# Antibody Fv substitutions against a Spirochaetales response regulator receiver protein

Target, a response regulator receiver protein from Spirochaetales: MSDQNWLQSRQFPFSVQCTINIPETYHIPSIALISTNRAETFKFNLVNHIPFLCYGEASTIGHAFLFGAKDFIRYPFDEDELKARISRLLFVNREIEFPEYAVSLHGNTLYGPAGAIELNDDEVCILKILEVSENHRIHKRIIKEHIHPELQPNSRSIDMMISRLRHKLKVISDQNKPLQIKTIYGFGYQID

Starting Fv, numbered sequentially along each chain: VH: EVQLVESGGGLVQPGGSLRLSCAASGFPFRYYFIHWVRQAPGKGLEWVARIQAKNGNTRYADSVKGRFTISADTSKNTAYLQMNSLRAEDTAVYYCAKLAEDLIRYILSVWGQGTLVTVSS VL: DIQMTQSPSSLSASVGDRVTITCRASQDLSNDDFNFLAWYQQKPGKAPKLLIYWASTLQSGVPSRFSGSGSGTDFTLTISSLQPEDFATYYCQQTLNEPLTFGQGTKVEIK

Co-folded model of the target and the binder:
């Protein structure tokens, strides 16, 4: 509460709205910032389908993740840390659209004419990288750099992830105009 | 709870027009596809059209193409079926339906109660 | 367009009877993982209700006396022991592609 003016006085790369009433739906990608103590009361992820970042003392980190928080930040806020954590969550949760194919991604759910299917985080990352790349084409090495930095992924691991994503796109697409991931031999992948 | 509620049915003369509404609740309306399926009295089910609410991507059955227009208003969580140049064979109960969540492919898990359209001179 | 043909168009049965309804598609509805066929129940004045998807998987809340089988172009809905609440019209639907197409329906009546 006392920090409402501080949050609104900062130049964030995103809009900030302070509210006590959370709408049932949002029309733009949004992240909620909520006290861990209040997260239990709201069951925020289940009721509002909006991803949230909890804040509080370090002793509440475990509780925050049990309630379904996507991330946690210690209070009082460091401005640079808050910017980084919120910006990362907004990028991960931004919508992706392929309107010609009636396919979209929101969160981890891929929506298409034939249905909806869940993607794991790697599949989401790959799809987002392909979507932002010029001509929706990316070198295999670039995909590797964004996947599981704690493991050294080999080229076959990336190929298996692409194979799974390719399958999921096929099952949710219109068979007469499917959204596909093409292999560009010797280079990488392209989505169209 | 997930619900679809149709409205706007009624009696109309051949060549006339009517707009049906499908009010949706309990799911992320803008990301899903809303389908219209009709059933003539004593007959089976016939798919009519569908729309993805967010981007307005549409598909129509050949029997209604050029006469019917499907649209959506994401601010009202409502899909619409504008029916023009109505014919006697358009007489039916009109249902809206949505695809199952996480079920592949084209499985209609939620149906509205239906609204009757009668085209009679 | 995928044409769907149900048989029979109607049947009369007693409570406790085993009932079998067949559905034939004009195209193969199967791949390595799935059979793209659904079954719906419709009672007079009500909307259709999903019973079975992927040919043989029961929707949540559907009694185990309902079962589905088949692959390729030929599919079967079976009610192992007909109950009074099962008197309805049943439709198959191919779930492979648009336009969505349904069988003409099978009316199950009590004697």
């Amino acid at each position: 509460m006392s920090d409402q003016n501080w949050l609104q006085s900062r130049q964030f790369p995103f809009s900030v709205q302070c509210t006590i009433n959370i709408p049932e739906t949002y029309h733009i990608p949004s992240i909620a910032l909520i006290s861990t103590n209040r997260a239990e009361t709201f069951k925020f992820n289940l009721v509002n389908h909006i991803p949230f970042l909890c804040y509080g003392e370090a002793s509440t980190i475990g509780h925050a993740f049990l309630f379904g928080a996507k991330d946690f930040i210690r209070y009082p806020f460091d401005e640079d840390e808050l910017k980084a954590r919120i910006s990362r969550l907004l990028f991960v949760n931004r919508e992706i659209e392929f309107p010609e194919y009636a396919v979209s991604l929101h969160g981890n759910t891929l929506y298409g004419p034939a249905g909806a299917i869940e993607l794991n985080d790697d599949e989401v990352c790959i799809l987002k990288i392909l979507e932002v790349s010029e001509n929706h084409r990316i070198h295999k090495r670039i995909i590797k750099e964004h996947i599981h930095p704690e493991l050294q992924p080999n080229s076959r691991s990336i190929d298996m992830m692409i194979s799974r994503l390719r399958h999921k796109l096929k099952v949710i697409s219109d068979q007469n105009k499917p959204l596909q991931i093409k292999t560009i031999y010797g280079f990488g992948y392209q989505i169209d | 709870e997930v619900q679809l509620v149709e409205s706007g049915g009624g009696l109309v003369q051949p060549g006339g027009s009517l707009r049906l509404s499908c009010a949706a609740s309990g799911f992320p309306f803008r990301y899903y596809f809303i389908h219209w399926v009709r059933q003539a009295p004593g007959k089976g089910l016939e798919w009519v059209a569908r729309i993805q609410a967010k981007n307005g991507n549409t598909r129509y059955a050949d029997s209604v193409k050029g006469r019917f227009t499907i649209s959506a208003d994401t601010s009202k969580n409502t899909a619409y079926l504008q029916m023009n140049s109505l014919r006697a064979e358009d007489t039916a109960v009109y249902y809206c339906a949505k695809l199952a969540e996480d079920l592949i492919r084209y499985i209609l898990s939620v149906w509205g109660q239906g609204t009757l359209v009668t085209v009679s001179s | 367009d995928i044409q769907m043909t149900q048989s029979p168009s109607s049947l009369s049965a007693s409570v406790g009877d085993r009932v079998t309804i067949t559905c034939r598609a004009s195209q193969d509805l199967s791949n390595d993982d799935f059979n793209f066929l659904a079954w719906y129940q419709q009672k007079p004045g009500k909307a259709p209700k999903l019973l079975i998807y992927w040919a043989s998987t029961l929707q949540s809340g559907v009694p185990s006396r309902f079962s589905g089988s088949g692959s390729g172009t030929d599919f079967t809905l079976t009610i192992s022991s007909l109950q009074p609440e099962d008197f309805a019209t049943y439709y198959c639907q191919q779930t492979l592609n648009e336009p969505l197409t349904f069988g003409q329906g099978t009316k199950v009546e009590i004697k």

All structures and binding outcomes here are computed, not measured.

## Heavy-chain Y32H

Predicted binding strength for the Y32H variant is higher than for the starting design. In CDR-H1, histidine packs against target Tyr111 just as tyrosine did, while heavy-chain Asn57 gains a hydrogen bond to the backbone of target Pro99. The smaller ring may let the loops settle better. This variant becomes the incumbent, the best design so far and the base for further substitutions.

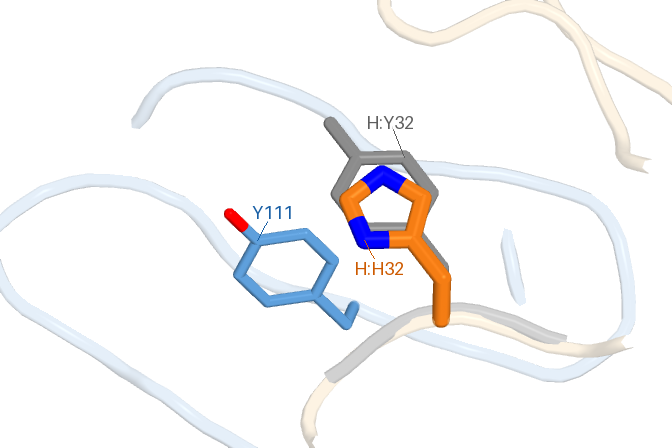
Heavy-chain Y32H beside target Tyr111, with the old side chain gray, the new one orange and target residues blue. Only one of the repeated predictions is pictured each time, with dashes for its possible hydrogen bonds; the text counts only contacts that most of the models share.

## Heavy-chain P28F and D102G, light-chain E98Q

Swapping in P28F, D102G and E98Q is predicted to give a stronger binder. Heavy-chain Pro28 only grazed target Tyr111, whereas Phe28 lays its ring against target His106. Heavy-chain Gly102 brushes target Ala116, and light-chain Gln98 removes a negative charge near target Asp174. The new Asn57 hydrogen bond disappears. No substitution can be credited individually, and all three carry forward.

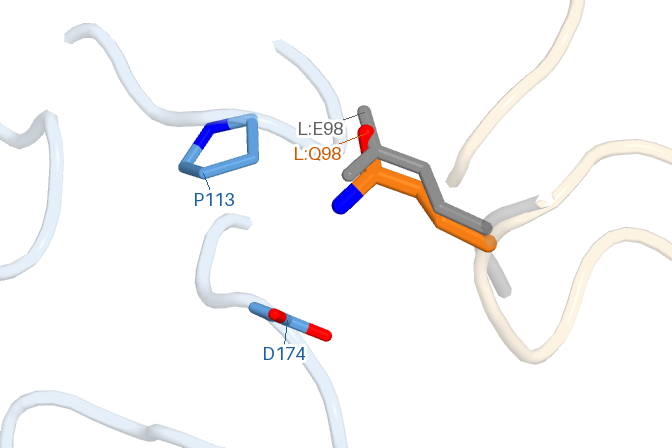
Light-chain E98Q with target Pro113 and Asp174.

## Light-chain Q98K

The Q98K variant is predicted to bind far less strongly than the incumbent. Gln98 in CDR-L3 lies at the edge of target Asp174, so lysine might seem a natural partner. However, the model cannot place this variant reliably, leaving no contacts to explain the drop.

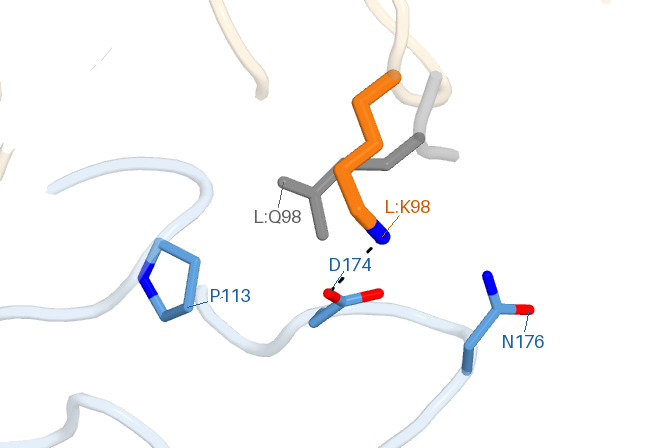
Light-chain Q98K with target Pro113, Asp174 and Asn176.

## Heavy-chain L99G and R105Q

Incorporating L99G and R105Q sharply reduces predicted affinity, and the binding geometry becomes uncertain. In the incumbent, both CDR-H3 residues pack against target Ala114, and Arg105 hydrogen-bonds to the backbone of target Lys170, Val171 and Ser173. Glycine offers no side chain to pack, and the shorter, neutral glutamine probably cannot reproduce those bonds.

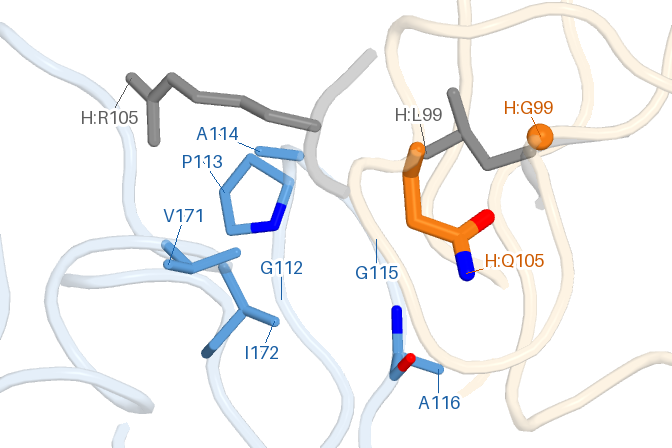
Heavy-chain R105Q and L99G laid onto the incumbent's pose, near target Ala114, Val171 and Ile172.

## Heavy-chain F33L, light-chain F34L

On this prediction, F33L with F34L would make binding much weaker, with no dependable pose. Heavy-chain Phe33 covers target Ala102, Gly112 and Pro113, a patch that plausibly suits a flat ring better than branched leucine. Light-chain Phe34 has no stable target contact at this stage but could support nearby loops.

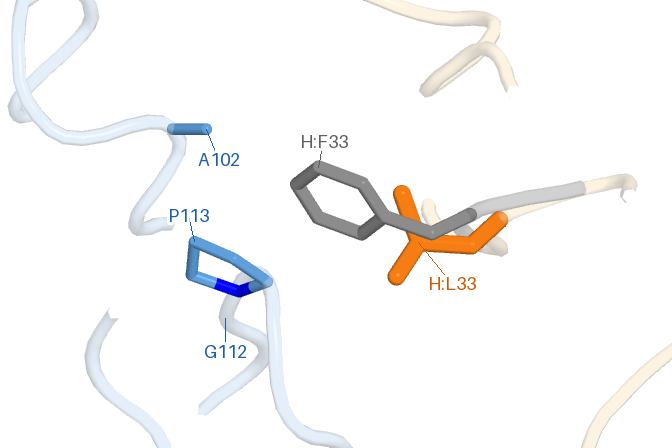
Heavy-chain F33L with target Ala102, Gly112 and Pro113.

## Heavy-chain L103Y and I104Y

Computed binding strength for the L103Y/I104Y variant is higher than for the incumbent. Leu103 had no lasting target contact, whereas Tyr103 reaches hydrophobic target Ile117 and Val171. Tyr104, like the isoleucine, only skims target Ala114 and Val171. Light-chain Asp33 gains a salt bridge to target Lys170, and heavy-chain Asn57 leaves target Ala102. The added packing may explain the gain, though neither tyrosine is tested alone. Both join the incumbent.

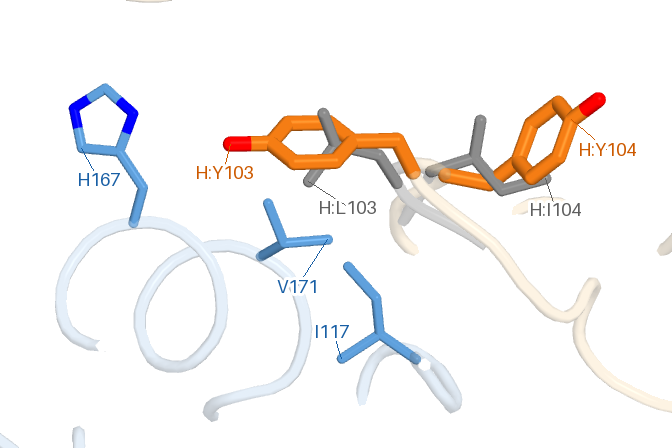
Heavy-chain L103Y and I104Y with target Ile117, His167 and Val171.

## Heavy-chain F33Y and Y104R, light-chain F34L

Swapping in F33Y, Y104R and F34L leaves a much weaker binder in the model. Heavy-chain Tyr33 still covers target Gly112 and Pro113 but hydrogen-bonds to the target Ala102 backbone instead of packing there. Heavy-chain Arg104 hardly meets the target. Light-chain Leu34 loses the packing on target Val171 that Phe34 now provides. Light-chain Asn31 and Asp32 replace Asp33 at target Lys170, so the new polar contacts may simply fail to offset lost packing.

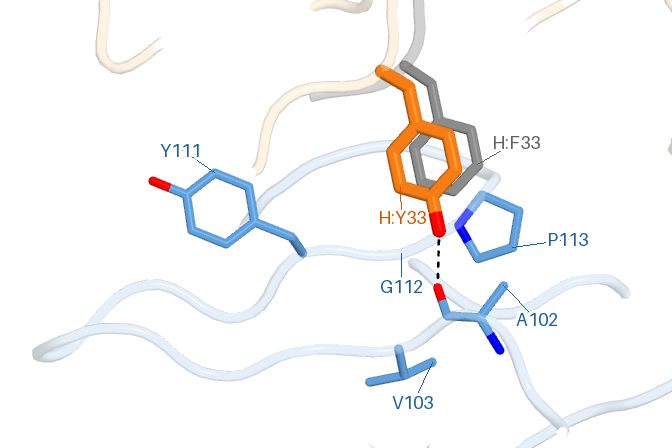
Heavy-chain F33Y with target Ala102, Gly112 and Pro113.

## Heavy-chain F28N, Y31R and Y106P

The F28N/Y31R/Y106P variant is expected to bind far less strongly than the incumbent, and its placement is unresolved. It removes the aromatic rings from Phe28 at target His106, Tyr31 across target Glu95, Glu97, Ser104, His106 and Tyr111, and Tyr106 at target Pro113 and Ala114. Proline also lacks an amide hydrogen, which could disrupt the backbone hydrogen bonding between Tyr106 and Ala114.

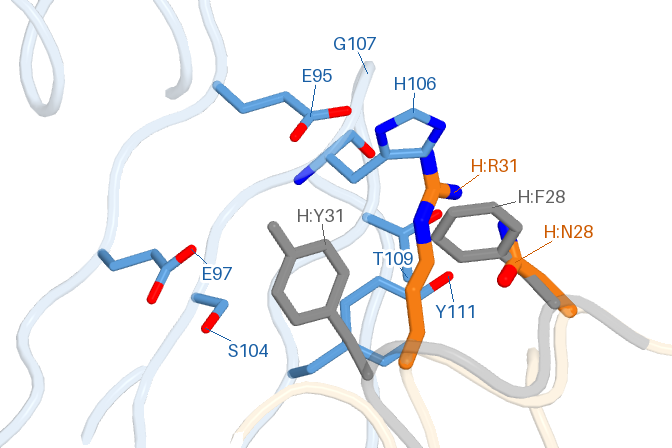
Heavy-chain Y31R and F28N laid onto the incumbent's pose, near target Glu95, Glu97, His106 and Tyr111.

## Heavy-chain Y31L, L99V and G102V

Incorporating Y31L, L99V and G102V greatly reduces computed affinity and yields no trustworthy pose. Leu31 cannot make tyrosine's hydrogen bonds to target Glu95 and Glu97, and Val99 has less reach toward target Ala114 and Gly115. In the incumbent, Gly102 hydrogen-bonds backbone to backbone with target Ala116, an approach valine might obstruct. This variant cannot separate these effects.

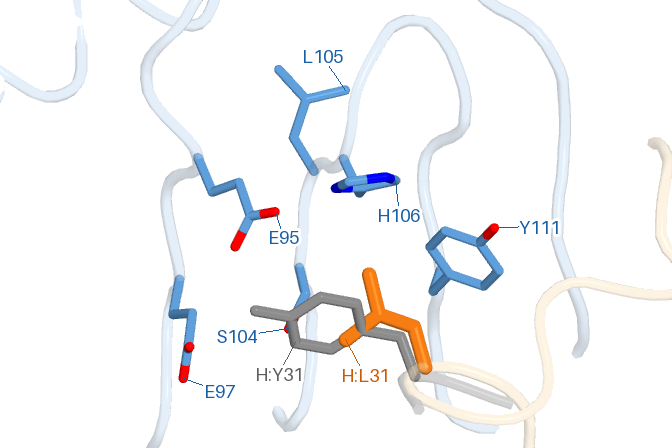
Heavy-chain Y31L laid onto the incumbent's pose, near target Glu95, Glu97, Ser104, His106 and Tyr111.

## Heavy-chain F33L and E101W, light-chain N97A

On this prediction, F33L, E101W and N97A together would make binding far weaker, and the model settles on no clear arrangement. Heavy-chain position 33 again loses its ring over target Pro113. Bulky tryptophan may crowd the spot where heavy-chain Glu101 meets target Ala116, while alanine shortens light-chain Asn97, which rests against target Gln175.

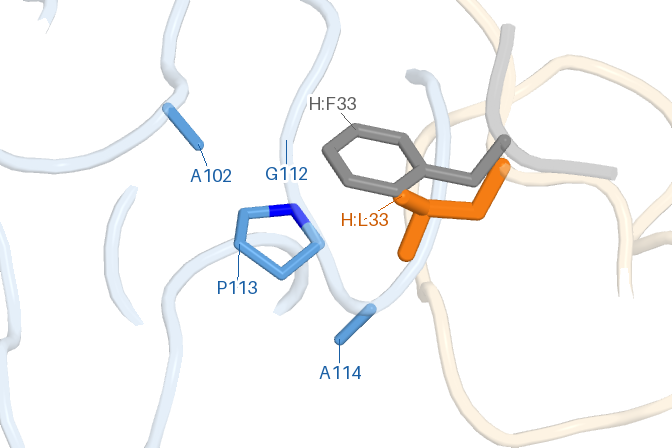
Heavy-chain F33L laid onto the incumbent's pose, near target Ala102, Gly112 and Pro113.

## Heavy-chain F28Q and R105Y, light-chain L96W

Modelled binding strength for the F28Q/R105Y/L96W variant is much lower than for the incumbent. Heavy-chain Gln28 gives up packing on target His106. Heavy-chain Tyr105 touches target Val171 and makes a backbone hydrogen bond with Ala114, but loses arginine's bonds to the Lys170, Val171 and Ser173 backbone, a plausible cost. Light-chain Trp96 packs on target Gln175 as leucine did.

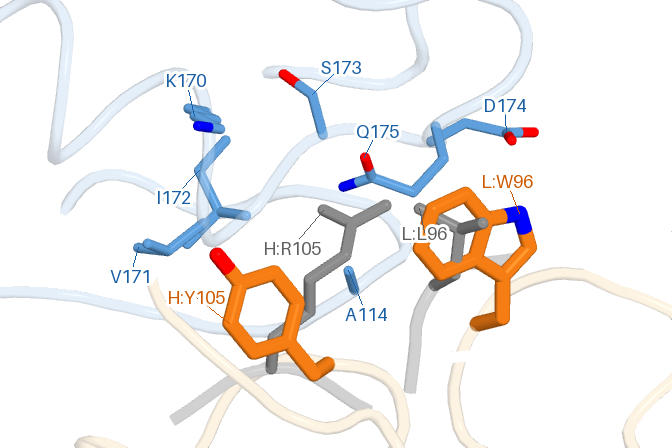
Heavy-chain R105Y and light-chain L96W with target Ala114, Lys170, Val171, Ser173 and Gln175.

## Heavy-chain Q52V, light-chain N97T

Swapping in Q52V and N97T is expected to give a much weaker binder. Valine loses the faint contact of heavy-chain Gln52 with target Ala102 and Ser104. Light-chain Thr97 trades packing on target Gln175 for hydrogen bonds to Asp174 and Asn176. Heavy-chain Tyr31 also slips off target Glu97 and Ser104. These changes do not readily explain so large a drop.

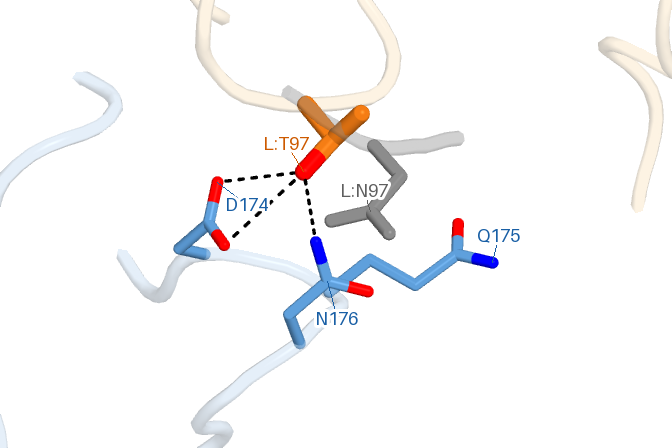
Light-chain N97T with target Asp174, Gln175 and Asn176.

## Heavy-chain Y103L and R105K

The Y103L/R105K variant is predicted to bind far less strongly than the incumbent and cannot be positioned with confidence. Reverting Tyr103 probably forfeits its packing on target Ile117 and Val171. Lysine keeps the charge of Arg105 but lacks the broad guanidinium group suited to bridging the target backbone around Val171.

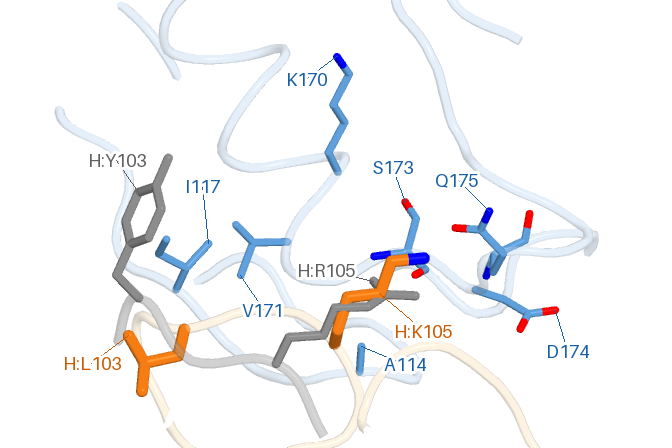
Heavy-chain R105K and Y103L laid onto the incumbent's pose, near target Ile117, Lys170, Val171 and Ser173.

## Heavy-chain Q52R

Incorporating Q52R reduces predicted affinity. Where glutamine made only glancing contact, this CDR-H2 arginine forms a salt bridge with target Glu97 and a hydrogen bond to Ser104. Heavy-chain Tyr31 loses its hold on Glu97, and heavy-chain Lys54 gains a salt bridge to target Glu95. The contacts leave the decline unexplained, though the new bonds may not repay the cost of stripping water from arginine.

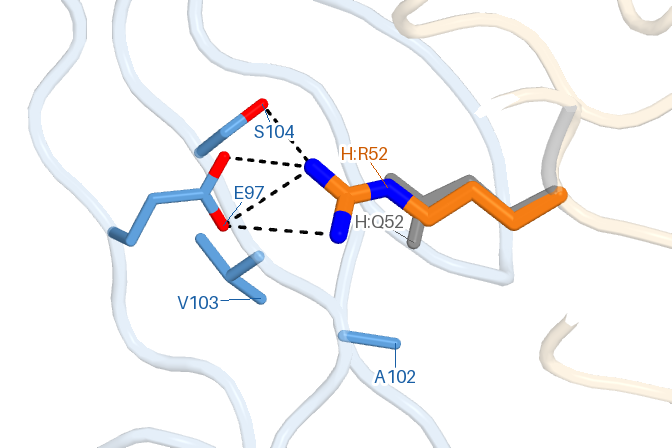
Heavy-chain Q52R with target Glu97, Ala102 and Ser104, the incumbent laid onto the variant's pose.

## Light-chain Q98E

On this prediction, Q98E would make binding about the same. Restoring glutamate loses the hydrogen bond that Gln98 now makes with target Asp174 and leaves only a light touch on target Pro113. That bond appears dispensable, which suggests the earlier gain owed more to heavy-chain P28F or D102G. The incumbent keeps Gln98.

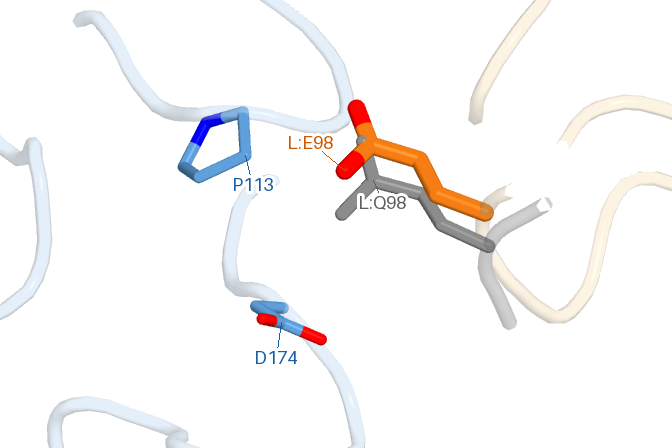
Light-chain Q98E with target Pro113 and Asp174.

## Heavy-chain Y31L

Predicted binding strength for the Y31L variant is roughly level with the incumbent. Leucine loses the contacts with target Glu95 and Glu97 but still packs on Ser104, His106 and Tyr111, while heavy-chain Lys54 picks up Glu95. Packing seems sufficient here, so the earlier drop with Y31L probably involved L99V or G102V. The incumbent keeps Tyr31.

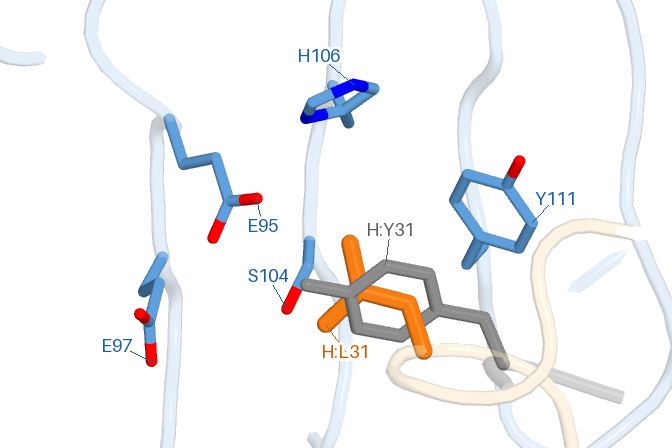
Heavy-chain Y31L with target Glu95, Glu97, Ser104, His106 and Tyr111.

## Heavy-chain H32W and R105K, light-chain D33E

Swapping in H32W, R105K and D33E leaves a far weaker binder in the prediction. Heavy-chain Trp32 keeps target Tyr111 and also reaches Ala116. Heavy-chain Lys105 stays against target Ala114 but loses arginine's hydrogen bonds to the target backbone. Light-chain Glu33 exchanges the salt bridge with target Lys170 for a hydrogen bond to His167. Weaker anchoring around this target helix is a plausible cause.

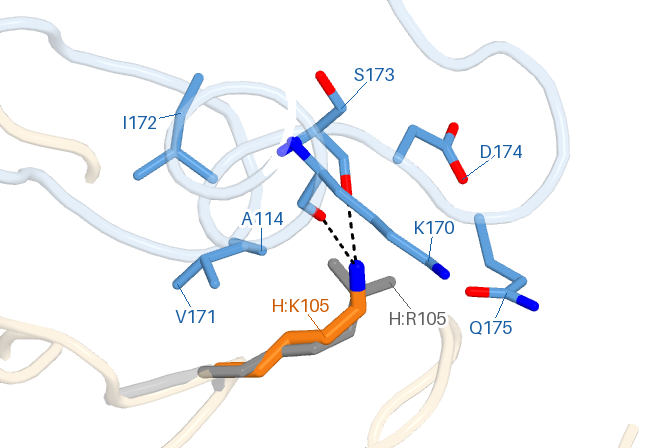
Heavy-chain R105K with target Ala114, Lys170, Val171 and Ser173.

## Final design

The best design carries heavy-chain P28F, Y32H, D102G, L103Y and I104Y with light-chain E98Q. It is predicted to bind far more strongly than the starting Fv, with a confidently modelled interface.

Final sequence: VH: EVQLVESGGGLVQPGGSLRLSCAASGFFFRYHFIHWVRQAPGKGLEWVARIQAKNGNTRYADSVKGRFTISADTSKNTAYLQMNSLRAEDTAVYYCAKLAEGYYRYILSVWGQGTLVTVSS VL: DIQMTQSPSSLSASVGDRVTITCRASQDLSNDDFNFLAWYQQKPGKAPKLLIYWASTLQSGVPSRFSGSGSGTDFTLTISSLQPEDFATYYCQQTLNQPLTFGQGTKVEIK

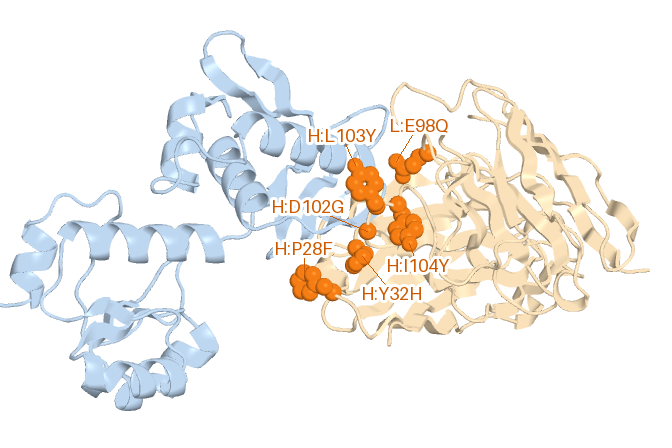
The final complex, target pale blue and binder pale orange, with side chains that differ from the start as orange spheres.

## What the target wants from a binder

The predictions favor a close fit over target Gly112 to Ala116, with heavy-chain Phe33, Leu99 and Tyr106 packing and Gly102 and Tyr106 making backbone hydrogen bonds. Beside this, they favor heavy-chain Arg105 bonding to the target Lys170, Val171 and Ser173 backbone. Every variant replacing Phe33 or Arg105 is predicted to bind far more weakly, although each carries other substitutions too.

Aromatic side chains suit the flanks: heavy-chain Phe28 on target His106, His32 on Tyr111, and Tyr103 on Ile117 and Val171, with light-chain Phe34 also on Val171. Heavy-chain position 31 accepts tyrosine or leucine, and light-chain position 98 accepts glutamine or glutamate.

The predictions argue against adding positive charge merely because a target acid is nearby. Both light-chain Q98K near Asp174 and heavy-chain Q52R near Glu97 lower predicted affinity on their own.